The target was a YdaS family helix-turn-helix protein from Sphingomonas.

Target sequence: MDERHLLTALAAFDRALQIAGSQSALARICGCTPGAIYQPRKQGKPLSARFVLKVEAATGVSRHDLRPDFYPRAVEETLHDASVSEKTISVACNQAPLLPKAPADD

Starting binder sequence: PDRDLEEIERLVRALDDMSDDELDRALDRIEDLFERLIRAGRRRAVRRVMRLLESQAGGKRGARVRDLITSLDRQYEAARRAARRRQ

Folding the sequences together gives this model.
Amino acid sequence: MDERHLLTALAAFDRALQIAGSQSALARICGCTPGAIYQPRKQGKPLSARFVLKVEAATGVSRHDLRPDFYPRAVEETLHDASVSEKTISVACNQAPLLPKAPADD
Amino acid sequence: PDRDLEEIERLVRALDDMSDDELDRALDRIEDLFERLIRAGRRRAVRRVMRLLESQAGGKRGARVRDLITSLDRQYEAARRAARRRQ
């Protein structure tokens, strides 16, 4: 995750905590222990990805701000990838090979 | 050897036996290890992890496992988008 995405994500995490009122309140929203909220905050990490949709639903803080690395905004996607939809991407994930692009460097 | 895959499998099989704090740490660890498998292009390992998680989705910790599956699917989708952008 690049530095701009990280700064955005950390700010969004702070806003969600403020709206929820406490780490314990946010943990109840997520269905986790307070440690799962506290530890990433202590380490300067963004909200764990598995909590993003629950936090958005409860606090209104956008998934695009909470984890911009996993949820890029539609405008950016439209400019770069106008023909692709999330439904098509989901089907393609199940069928498409992973290896042709990633292994060149790994 | 597939140390990352083996660690994920060990964690997933133990989820029902963990305390709540152990569970949340294990779920975070699984997310991290899965990202490493994706970056390494380990497609068969990725599929094996997803099948194992699906088999555990009806267990004691099923709600947590379903949340994890959703998260991992997004990580995989994001990695594929990033690879397309580099093309």

All structures and effects described here were computed rather than measured, and they may not reflect real binding.

The D24N/R84Q mutant was predicted to bind far less strongly than the starting design. Asp24, in binder helix 2, had packed against target Cys32 and Ala36, hydrogen-bonded to Thr33 and Arg50, and formed a salt bridge with Arg50. Binder Arg84 had made no lasting contact. The mutant could not be placed reliably on the target. Loss of the Asp24 charge was the likelier cause, although the substitutions were not tested separately.

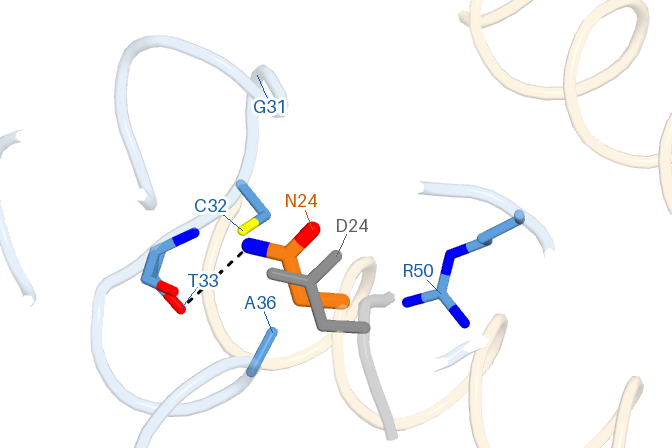
D24N near target Cys32, Thr33, Ala36 and Arg50, with the old side chain in gray, the new one in orange and target residues in blue. These views use one predicted model apiece and draw its polar contacts as dashes; the text follows the consensus of the predictions, so the two can differ.

S71A/A82R was expected to make the binder much tighter than the starting design, and this mutant became the running best. In helix 4, Ser71 had rested against target Arg50, whereas Ala71 also touched Ala49. Neither residue at position 82 engaged the target steadily. As the binder shifted, its Glu31 stopped packing against target Arg50 but met Ser48 and the Ala49 backbone, and its Asp32 paired with target Lys45. A small nonpolar group may have seated better than a hydroxyl at position 71, but neither substitution could be credited alone.

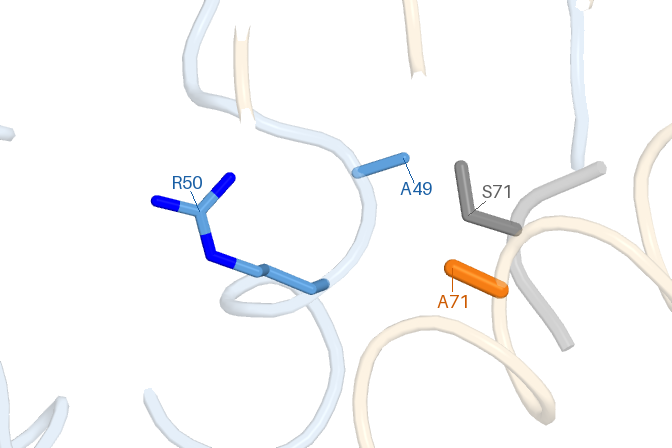
S71A with target Ala49 and Arg50.

L68Y was flagged in the predictions as probably far looser than the running best. Leu68, in helix 4, had only grazed target Arg50, and the larger tyrosine packed against it. The binder moved, and its Glu31 gained a salt bridge with target Arg67 but lost its hydrogen bond to the Arg50 backbone, while its Asp24 left target Cys32. The ring may have pushed helix 2 out of place.

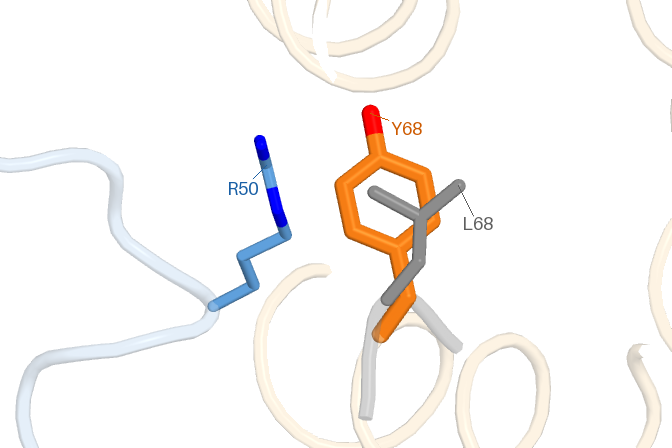
L68Y with target Arg50.

For the D67Q mutant, predicted affinity fell sharply relative to the running best. Asp67, in helix 4, had formed a salt bridge with target Lys54. In an altered pose, the neutral glutamine lay against target Arg50 instead, which apparently did not make up for the lost charge pair.

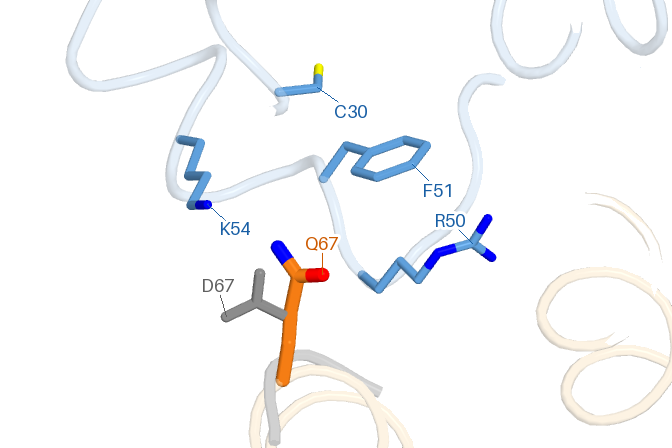
D67Q with target Arg50, Phe51 and Lys54.

The A78F/R85H mutant was predicted to bind less strongly than the running best. In helix 4, Ala78 had touched target Phe70, whereas Phe78 met Pro72; position 85 had no stable partner in either form. The binder repositioned, bringing its Ala71 onto target Phe70 and its Glu35 near the like-charged target Asp69. Binder Glu31 traded its bonds to target Arg50 for a salt bridge with Arg67. The bulky ring may have forced this move, though its effect was not isolated.

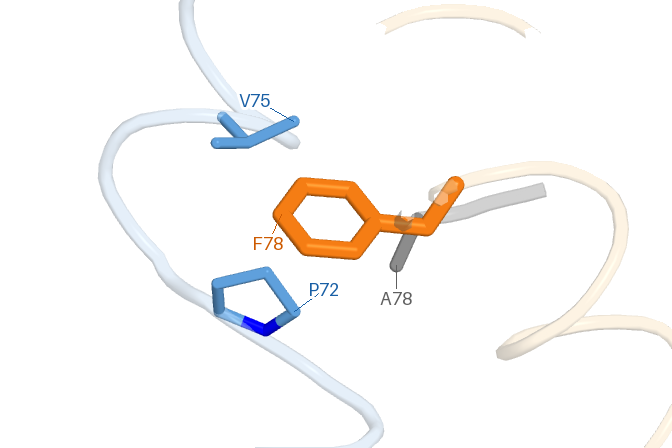
A78F with target Pro72 and Val75, the old binder laid onto the new pose.

As modelled, L68V/A71E made the binder much looser than the running best. Val68, like the leucine, only brushed target Arg50. Glu71 kept the alanine's contact with target Ala49 and hydrogen-bonded to target Tyr71, but no longer packed against Arg50. In the shifted complex, binder Glu31 moved its packing from target Ser48 to Arg50, and binder Glu35 reached target Phe70. Crowding a charge into the alanine's site could have been costly, as could shortening Leu68.

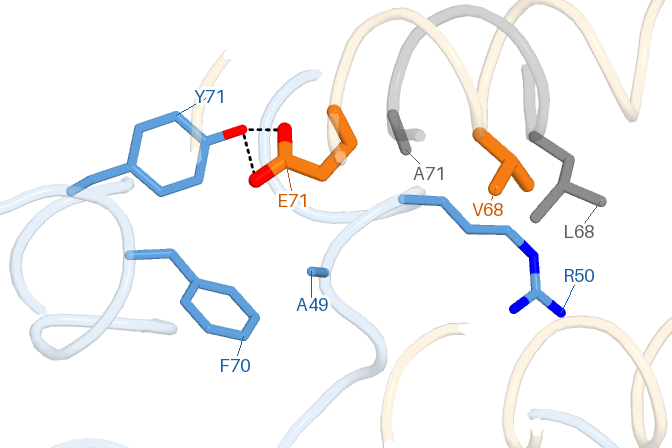
L68V/A71E with target Ala49, Arg50, Phe70 and Tyr71.

The predictions flagged D24E as probably far looser than the running best. The glutamate preserved the salt bridge with target Arg50 and the packing against Cys32 and Ala36, but the pose changed and the hydrogen bonds to Thr33 disappeared. Charge alone thus seemed insufficient, with the shorter aspartate needed to engage Thr33 and Arg50 together.

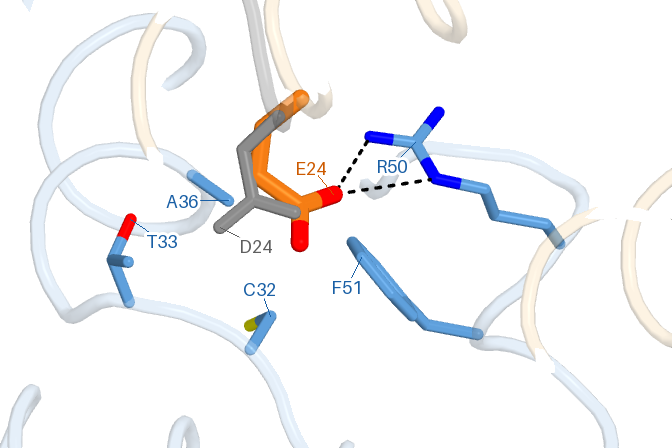
D24E with target Cys32, Thr33, Ala36 and Arg50.

For the I69V mutant, computed affinity dropped below that of the running best. Neither side chain at this helix 4 position made a persistent target contact, so the interface offered no explanation. Removing a methyl group may have loosened the binder's own packing.

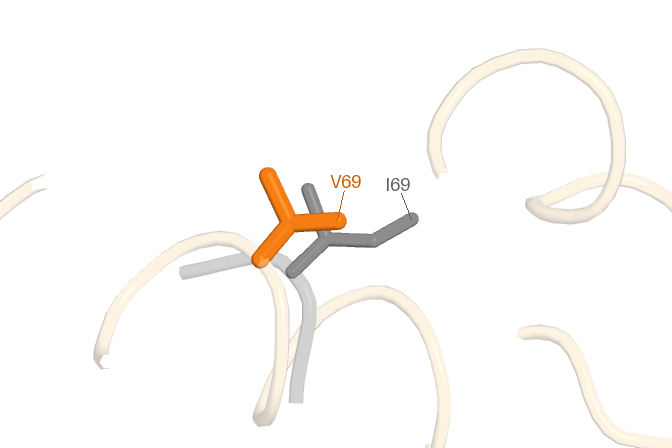
I69V, with no target residue close enough to be drawn.

The E35M mutant was predicted to bind more strongly and became the running best. Glu35, in helix 2, had lacked a steady partner, whereas methionine packed against target Phe70. A flexible, nonpolar side chain plausibly suited this aromatic ring better than a carboxylate. The binder resettled, with its Ala71 also on Phe70 and its Leu68 on target Arg50. Binder Glu31 gave up its packing on target Ser48 and its bonds to Arg50 for a salt bridge with Arg67.

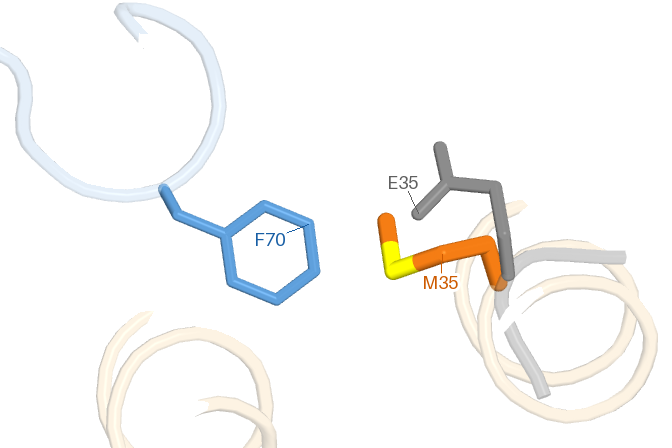
E35M with target Phe70.

R74K was expected to make the binder looser than the running best. Both side chains at this helix 4 position packed against target Tyr71, but the pose changed and binder Leu68 no longer packed against target Arg50. Since charge was conserved, the flat guanidinium group of arginine may have been the better match for the tyrosine ring.

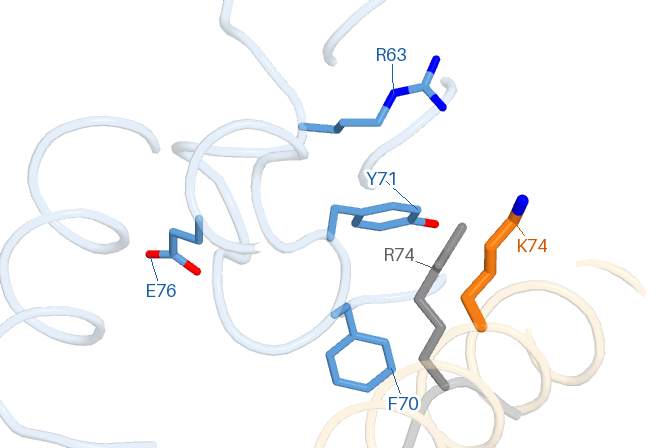
R74K with target Phe70 and Tyr71.

D21L/Q75H was flagged in the predictions as probably much looser than the running best. Asp21, in helix 2, had packed against and hydrogen-bonded to target Thr33, which leucine scarcely reached. His75, in helix 4, touched target Ala49 and Phe70 but lacked the glutamine's hydrogen bond to the Asp69 backbone. As the binder shifted, the salt bridges to target Arg67 and Lys45 broke, its Glu31 returned to target Arg50, and its Arg64 approached that same positive residue. Either substitution could have started this loss of polar contacts.

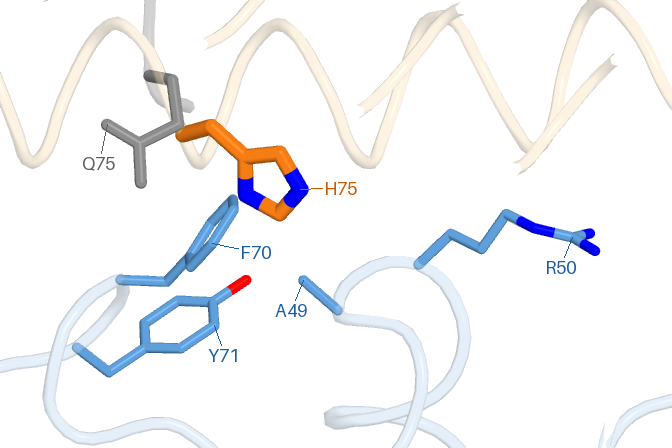
Q75H with target Ala49, Arg50, Phe70 and Tyr71, the old binder laid onto the new pose.

For the E31K mutant, expected affinity fell steeply relative to the running best. Glu31, in helix 2, had packed against target Ala49 and Phe70, hydrogen-bonded to the Ala49 backbone and formed a salt bridge with Arg67. With lysine, no dependable binding arrangement emerged. The substitution removed the carboxylate behind those polar contacts and presumably added repulsion from target Arg50 and Arg67.

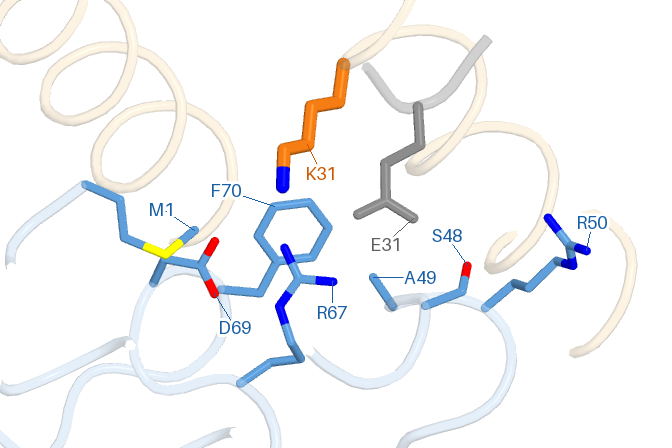
E31K with target Ala49, Arg50, Arg67 and Phe70.

The E31M mutant was also predicted to bind far less strongly than the running best. Methionine packed against target Ala49, Arg50 and Phe70, but could supply neither the glutamate's hydrogen bond nor its salt bridge. In the new pose, binder Gln75 bonded to the target Phe70 backbone, while binder Asp32 lost target Lys45 and binder Ala71 left Ala49 and Phe70. Both substitutions at position 31 pointed to a need for the acidic group.

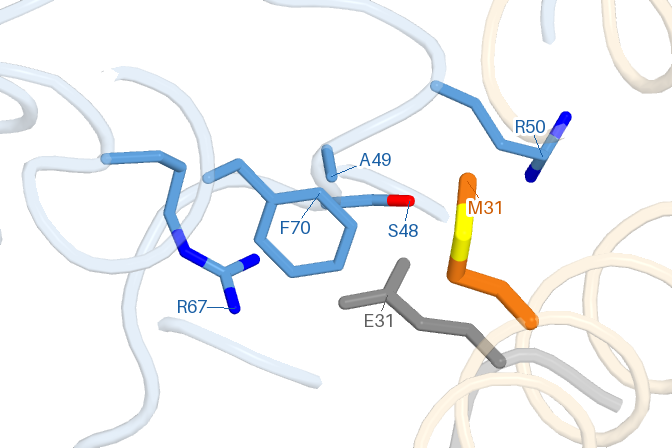
E31M with target Ala49, Arg50, Arg67 and Phe70.

As modelled, D28H made the binder looser than the running best. Asp28, in helix 2, had hydrogen-bonded to target Ser48 and formed a salt bridge with Arg50; histidine merely packed against Pro40 and Ser48. After a shift, binder Glu31 took over the hydrogen bond to Ser48, which may have softened the loss.

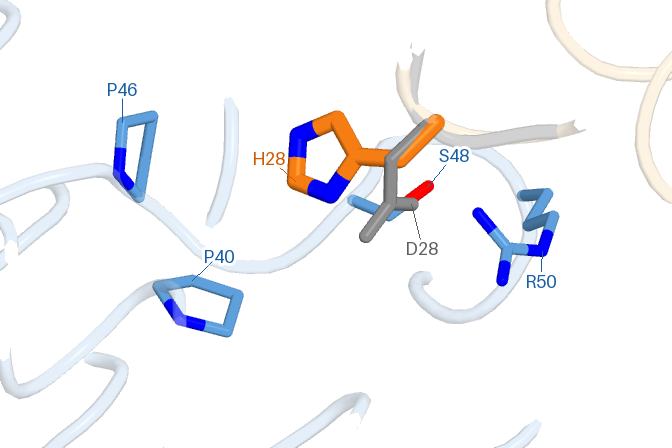
D28H with target Pro40, Ser48 and Arg50, the old binder laid onto the new pose.

The predictions flagged D21L alone as probably far looser than the running best. Leucine again lost the hydrogen bond and most of the packing with target Thr33, and the binder moved, suggesting that this polar contact helped anchor helix 2. D21L was therefore enough for a large predicted loss, leaving the effect of Q75H unresolved.

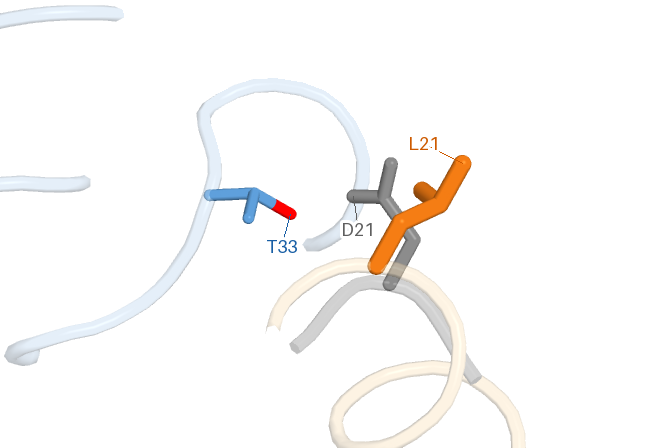
D21L with target Thr33.

For the R64S mutant, predicted affinity rose, and it became the running best. Arg64, in helix 4, had hydrogen-bonded to the backbone of target Gly31, whereas serine only skimmed target Arg50. No new bond explained the gain, though removing a positive charge near Arg50 may have relieved repulsion.

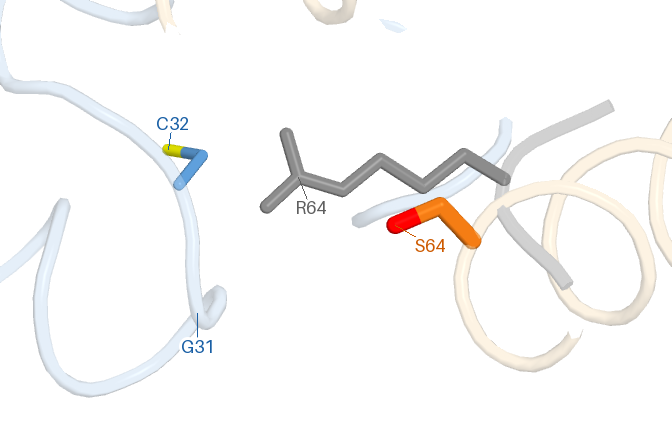
R64S with target Gly31 and Cys32.

The best design overall carried E35M/R64S/S71A/A82R and was predicted, with a confidently modelled interface, to bind far more strongly than the starting design.

Final binder sequence: PDRDLEEIERLVRALDDMSDDELDRALDRIEDLFMRLIRAGRRRAVRRVMRLLESQAGGKRGASVRDLITALDRQYEAARRRARRRQ

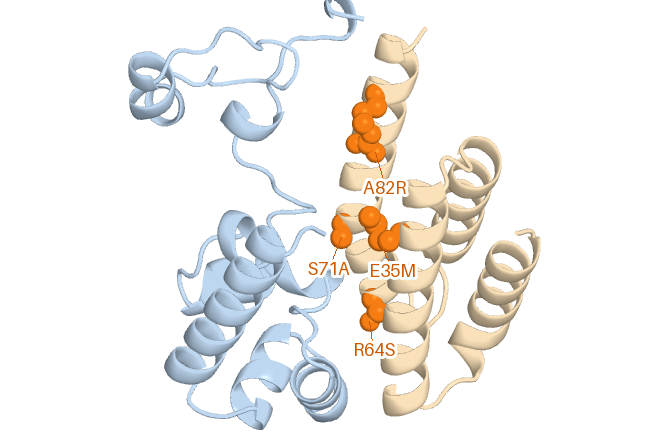
The final complex, with the target in pale blue, the binder in pale orange and side chains that differ from the start as orange spheres.

Overall, the predictions favored acidic binder residues facing the target's basic and hydroxyl groups. In helix 2, these were Asp21 at target Thr33, Asp24 at Thr33 and Arg50, Asp28 at Ser48 and Arg50, Glu31 at Arg67 and the Ala49 backbone, and the untested Asp32 at Lys45. In helix 4, Asp67 paired with target Lys54. Nonpolar side chains appeared to suit the neighboring surface, with binder Met35, Ala71 and Leu72 on target Phe70, and binder Leu27 and Leu68 against Arg50. Binder Arg74 and Gln75 added packing and hydrogen bonds to the target backbone around Phe70, and serine was preferred to arginine at binder position 64.

The predictions argued against removing or reversing the acidic charges tested in these contacts, lengthening Asp24, placing tyrosine at position 68, and even the conservative I69V and R74K substitutions. Larger residues at binder positions 71 and 78 also fared poorly, though only in double mutants. New packing helped where it used an idle position, but did not compensate where it replaced a salt bridge.